# Fitting a nanobody to the charged surface of bS6

How does a binder grip a surface where a little exposed hydrocarbon sits among many charges? Covering the greasy atoms is favorable, but burying a charge without a partner is costly. That is the problem posed by this site on small ribosomal subunit protein bS6 from Candidatus Glassbacteria.

The target: MKKYEIVLLLDPTIGDSDIEAAFESVLEILRGQGTEIIQSETLDWGKRKLAYPVKKKETAYYRIFRFNAKTQVIGEIERRLRIDERVLRSMIVLYDPDAEKPIKPAEAKE

The starting nanobody: QVQLQESGGGLVQAGGSLRLSCAASGNILRTSFMGWYRQAPGKEREFVAAIGIRGRTEYADSVKGRFTISRDNAKNTVYLQMNSLKPEDTAVYYCASLTRNYWGQGTQVTVSS

The two are predicted to dock like this:
């Protein structure tokens, strides 16, 4: 088991009434592969303006999950998320606590 | 309470075609992306094809150009059209909800030379 972080950007046109079901679908995908979601470390940034358009969208629902999983299931998770048309972008990386050392925010003003 | 039931498997000669169906109970297709996997004797289950809620598809390299996944939401059914079948396509084919991780019981496809 290793610790991972997934960054999810979901399509803003899903609408507020459906967005929680969409994120729950991602959690079901992760749990179905035997992952352990670390719920206390979930970061919900809400609907945010993107620094650049992704798939022609200028906003997205932005959420970060951290979870423990066997490395061999990551490829299947990525496949399932790639097929989910509600997902504008997903990125799974190994979680490295040392990478949390002070790093300046990349957010540009304006 | 969700059930997935595959059908349309059978024996077919190499070069032939077969169409698998996956009937779902309930309205699962409106909220689920679906897939087909297969497992040959002595091998691990492998990905074959997937289709998203709005129709985006993905295929394993070994079946691209020969297999086509489709969905009919009105009939609550997913299909796998298999053309130019080869003996190495012989396997039990499983339908799955990739959103909910539900699996069917499987249907046998046997391709004879």
């Amino acid at each position: 088991m290793k610790k991972y972080e997934i960054v999810l950007l979901l399509d803003p046109t899903i609408g507020d009434s459906d967005i929680e079901a969409a994120f729950e679908s991602v959690l079901e995908i992760l749990r179905g592969q035997g992952t352990e979601i670390i719920q206390s470390e979930t970061l919900d940034w809400g609907k945010r303006k993107l620094a650049y358009p992704v798939k022609k969208k200028e906003t997205a629902y932005y959420r970060i999950f951290r979870f423990n999983a066997k490395t061999q299931v990551i490829g299947e998770i990525e496949r399932r998320l790639r097929i989910d048309e509600r997902v504008l972008r997903s990125m799974i990386v190994l979680y490295d606590p040392d990478a949390e050392k002070p790093i300046k925010p990349a957010e540009a003003k304006e | 309470q969700v059930q997935l039931q595959e059908s349309g498997g059978g024996l077919v000669q190499a070069g032939g075609s077969l169409r698998l169906s996956c009937a779902a109970s309930g309205n699962i297709l409106r909220t689920s992306f679906m897939g087909w996997y297969r497992q040959a004797p002595g091998k691990e289950r492998e990905f074959v094809a997937a289709i998203g809620i709005r129709g985006r598809t993905e295929y394993a390299d070994s079946v691209k150009g020969r297999f086509t996944i489709s969905r009919d939401n009105a009939k609550n059914t997913v299909y796998l059209q298999m053309n130019s079948l080869k003996p190495e396509d012989t396997a039990v084919y499983y339908c799955a909800s990739l959103t909910r991780n539900y699996w069917g019981q499987g249907t046998q496809v046997t391709v004879s030379s």

Every structure and outcome here is computed, and nothing is measured. Residues are numbered sequentially along each chain, without an antibody numbering scheme. Mutations are always in the binder, and each mutant is compared with the incumbent, the best design so far.

## Across the three binding loops

Is T99→V, in CDR3, a better, worse or equivalent binder? The starting design has no reliable pose, so T99 has no contacts to describe. Better, the model predicts, and V99 is carried forward. It rests against target S25 and E28. Swapping a hydroxyl for a methyl probably makes this position easier to bury against the helix.

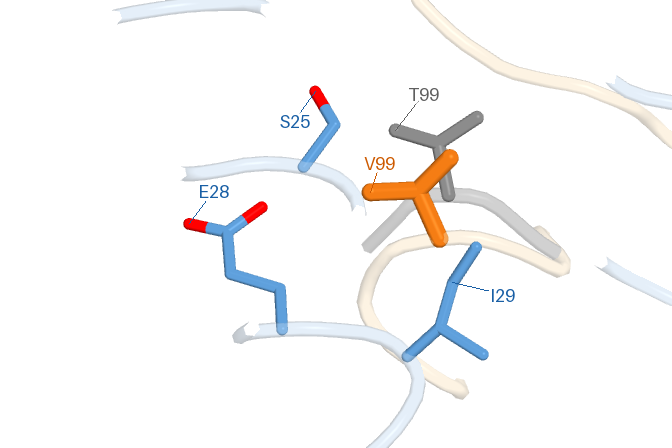
T99→V near S25, E28 and I29, with the old side chain gray, the new one orange and target residues blue. In every panel, a dashed line is a polar contact in that particular model; the text follows the consensus of the predictions, so the two can differ.

Does A50→P/G52→S improve affinity? In CDR2, A50 lies against target I83, while G52 grazes I83 and E85. No, predicted affinity is far poorer. The mutant finds no convincing pose. Proline may distort the strand or serine may crowd it, but their effects cannot be separated.

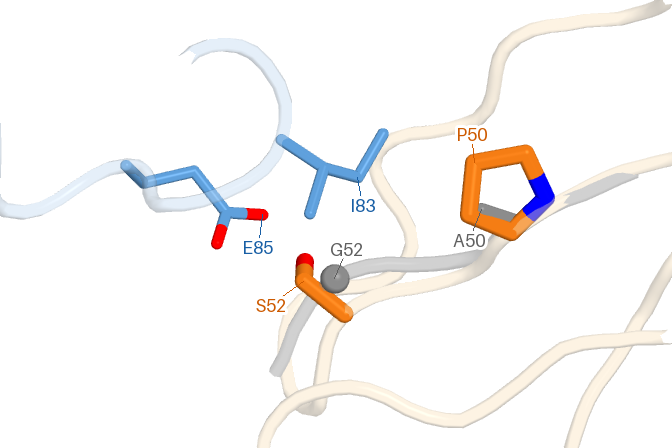
A50→P/G52→S overlaid on the earlier pose, beside target I83 and E85.

Would I53→P be worth ordering? The backbone of this CDR2 residue hydrogen-bonds to target E85. Modelled binding drops sharply, and the pose becomes uncertain. Proline's ring restricts the backbone, perhaps in a way the loop cannot accommodate in these surroundings.

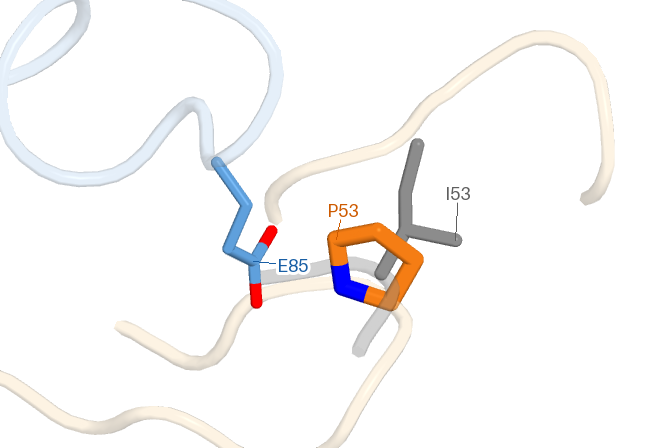
I53→P overlaid on the earlier pose, beside target E85.

What does F33→Y do to binding? This CDR1 ring contacts target I29, I83 and D84. Predicted binding is greatly reduced, with no dependable pose. The extra hydroxyl may add bulk and polarity where there is little room.

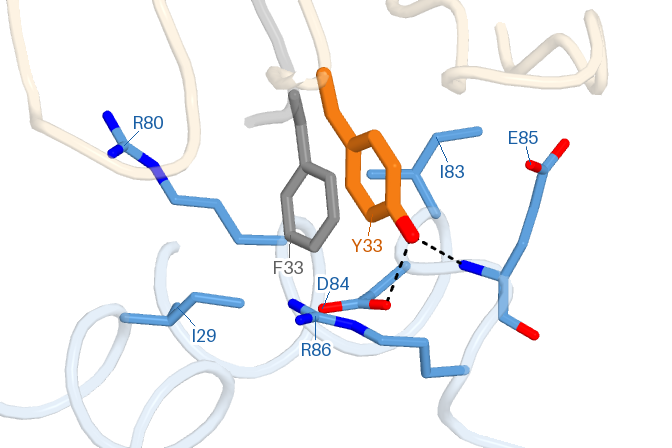
F33→Y among target residues including I29, I83 and D84.

## Around target E28, R80 and E85

How does R100→Y compare? In CDR3, R100 only brushes target E28. The mutant is a better predicted binder and becomes the incumbent. Y100 packs against E28, and its flat ring plausibly covers the glutamate's stem better than a flexible arginine does.

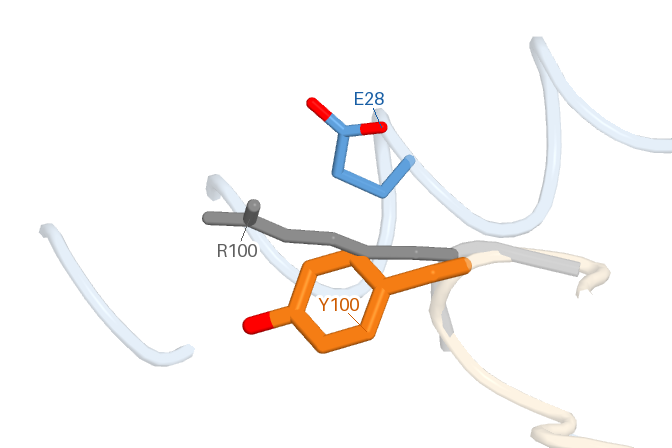
R100→Y beside target E28.

Does T31→S/L98→F raise affinity? T31 in CDR1 has no lasting target contact, while L98 in CDR3 leans on target R80 and hydrogen-bonds to it through the backbone. No, computed affinity is poorer. S31 stays unengaged and F98 keeps both interactions. Binder R54 and E58 even gain salt bridges to target D11 and R79, respectively, so the contacts leave the loss unexplained.

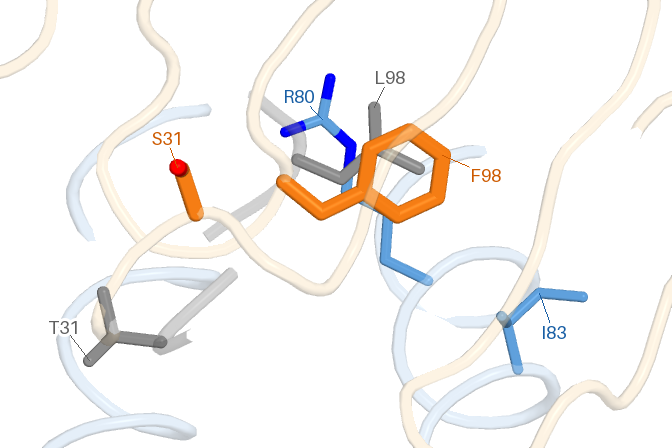
T31→S/L98→F, with target R80 and I83.

Is I53→P worth ordering now that Y100 is in place? In this incumbent, I53 makes only glancing contact with target E85. Predicted binding again falls steeply, and no clear pose emerges. With so little contact to lose, loop shape is the likelier cause.

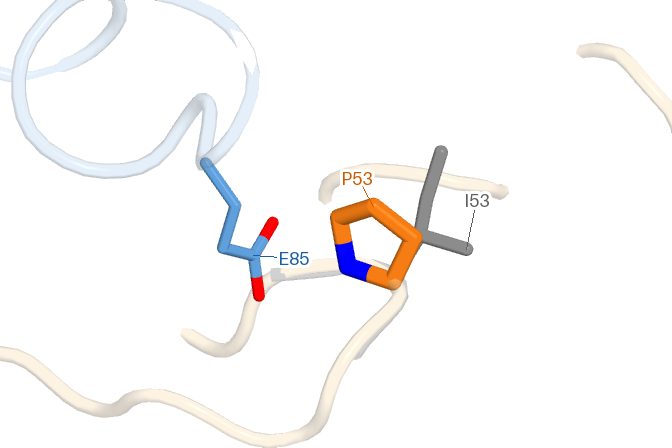
I53→P overlaid on the preceding design's pose, near target E85.

What follows from E58→D/L98→F? E58 in CDR2 forms a salt bridge with target R82 and touches I83, while L98 holds R80. Modelled binding is reduced. D58 scarcely reaches either partner, although F98 adds I83, V99 meets I29 and binder R54 pairs with target D11. The shorter acid may contribute to the loss, but it is not tested alone.

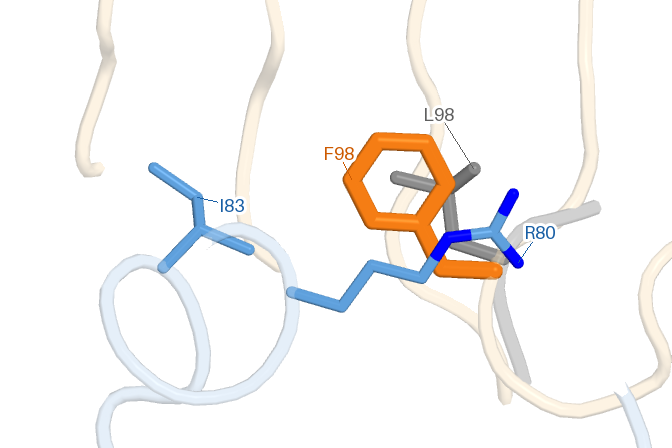
The L98→F mutation of this pair, with target R80 and I83.

Is L98→F alone better, worse or equivalent? The leucine has the same packing and backbone bond to target R80. Worse, by prediction. F98 keeps both and adds I83, and binder F33 now touches R80. These contacts don't explain the decline, but this mutation could account for some of the loss in both double mutants.

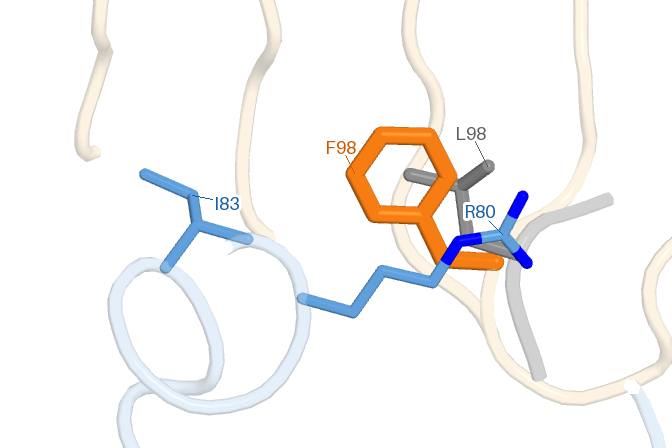
L98→F beside target R80 and I83.

## Along target I83 and the I29 helix

Does F33→G/I53→P give better affinity? F33 sits on target I83 and D84, and I53 skims E85. Yes, predicted affinity is far better, and both mutations are kept. G33 makes no stable contact, and P53 lightly touches I83, D84 and E85. Elsewhere, binder E58 gains a salt bridge to target R79, and V99 reaches I29.

Proline alone fared badly twice, so removing the ring at 33 seems to change what the loop can tolerate, perhaps by letting the binder settle differently. Without a glycine-only mutant, the credit belongs to the pair.

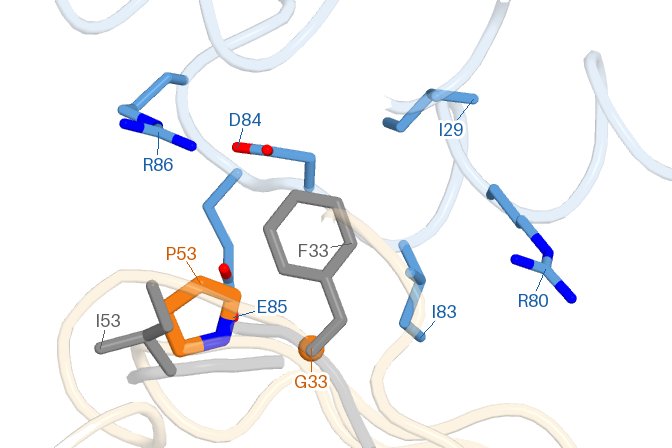
F33→G/I53→P among target residues including I83, D84 and E85.

Should T57→I go on the order form? T57 in CDR2 lies just within reach of target I83. Expected binding is about the same, so the incumbent stays. I57 is equally peripheral, which probably leaves its added hydrocarbon little to cover.

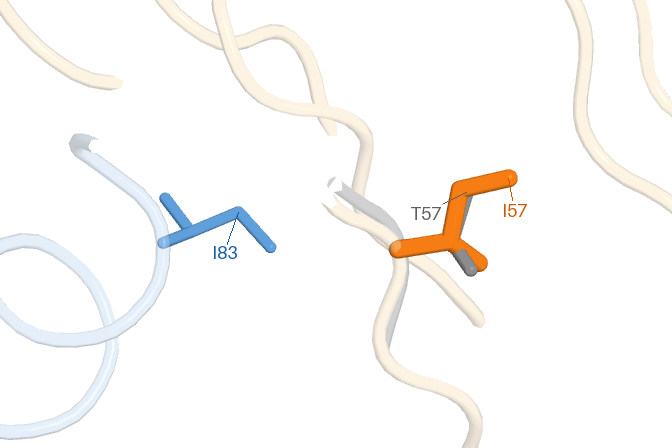
T57→I near target I83.

What is the consequence of L98→A/V99→L? L98 holds target R80, and V99 nestles against S25, E28 and I29. Computed binding is greatly reduced, and the model cannot place the binder reliably. Alanine may leave a gap or leucine may overfill the neighboring spot, and either could be responsible.

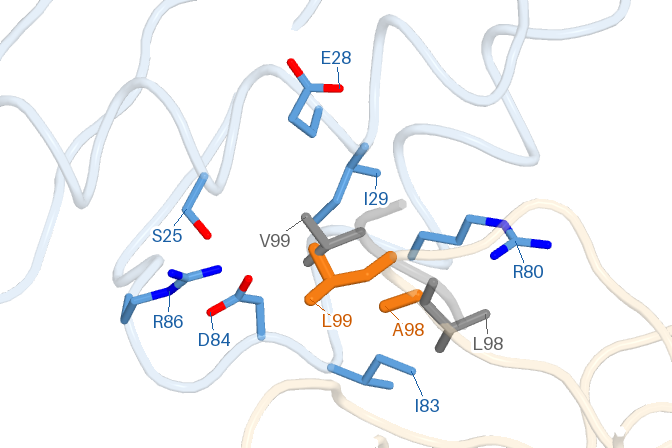
L98→A/V99→L, with target residues including I29, R80 and I83.

Where does V99→D rank? It replaces the same contact with target S25, E28 and I29. It is a far worse predicted binder. D99 forms a salt bridge with target R86 but also approaches the negative D84. Binder P53 and R54 gain contacts with E85, while G55 and R56 lose their backbone bonds to it. One new ion pair apparently cannot repay the repulsion and lost packing.

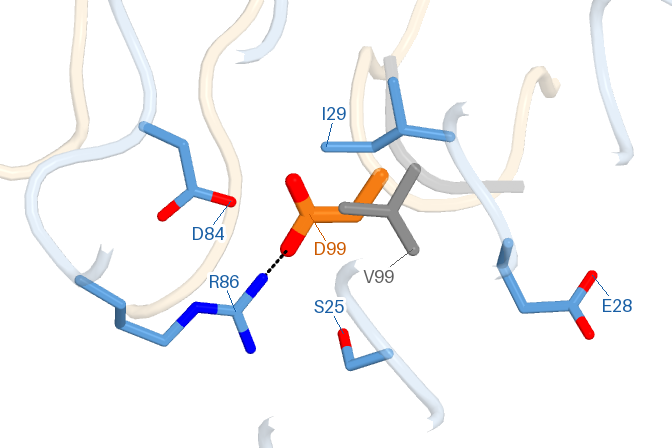
V99→D with target S25, E28, I29, D84 and R86.

## Facing the target's arginines

Does E58→K increase affinity? E58 now bridges target R79 and R82. No, predicted affinity is far poorer, and no trustworthy pose remains. Lysine would put a positive charge against two others, a likely source of repulsion.

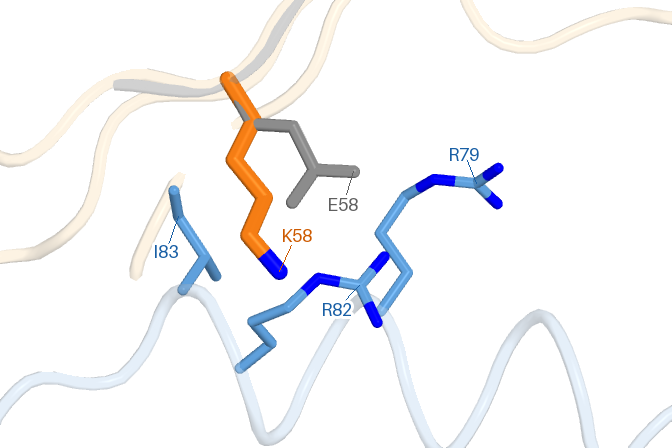
E58→K overlaid on the earlier pose, with target R79, R82 and I83.

Would P53→F/L98→F be a sensible order? P53 brushes target I83, D84 and E85, while L98 retains its packing and backbone bond to R80. Modelled binding improves, and this becomes the incumbent. F53 makes a backbone hydrogen bond to E85 and lies against R86. F98 covers R80 and I83 but gives up the backbone bond. Binder Y100 regains target E28, and V99 leaves S25.

Aromatic rings often pack well on arginines, which may help here. F98 was unfavorable while F33 was present, so either its surroundings now suit it or F53 outweighs its cost.

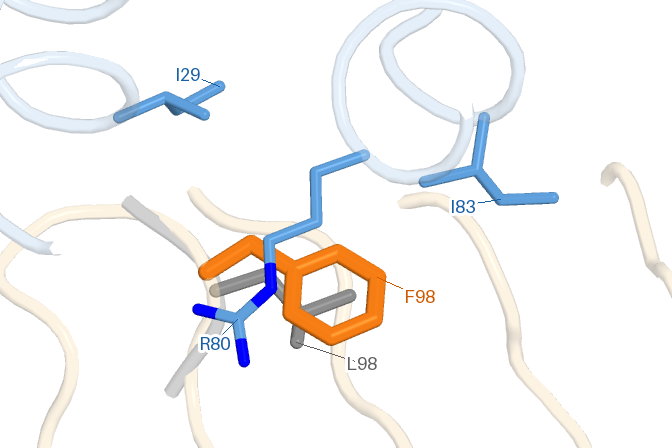
The L98→F mutation of this pair, with target I29, R80 and I83.

How does F98→Y affect binding? F98 spans target R80 and I83. Predicted binding is essentially unaltered, so phenylalanine stays. Y98 touches the same residues, and binder V99 recovers target S25. The hydroxyl seems to be tolerated without adding much.

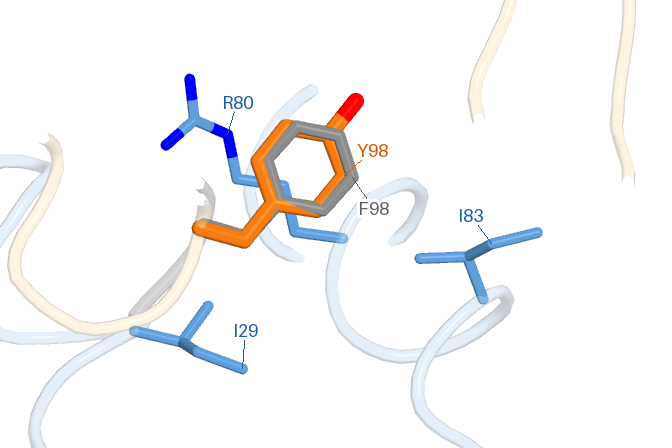
F98→Y with target I29, R80 and I83.

## The whole interface

The best design carries F33→G/I53→F/L98→F/T99→V/R100→Y. It ranks far above the start, with a confidently predicted interface.

Its sequence: QVQLQESGGGLVQAGGSLRLSCAASGNILRTSGMGWYRQAPGKEREFVAAIGFRGRTEYADSVKGRFTISRDNAKNTVYLQMNSLKPEDTAVYYCASFVYNYWGQGTQVTVSS

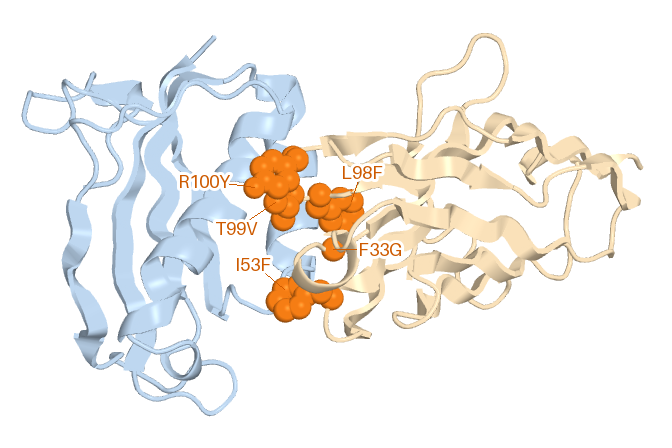
The final complex, with the target pale blue, the binder pale orange and side chains changed from the start as orange spheres.

The predictions favor a compact nonpolar valine at binder position 99 against target I29, tyrosine at 100 on E28, and glutamate at 58 between R79 and R82. They favor glycine at 33 in combination with phenylalanine at 53, on R86, and either phenylalanine or tyrosine at 98, over R80 and I83.

The backbone of binder residues 53 to 56 holds target E85, and A50 rests on I83. Binder Y37, F47 and N101 add contacts with target E76, R79 and Q33, respectively, though these positions are never varied.

The models disfavor an acid at 99, lysine at 58, tyrosine at 33, and the pairs A50→P/G52→S and L98→A/V99→L. They also disfavor proline at 53 or phenylalanine at 98 while F33 remains, so those positions are best judged together.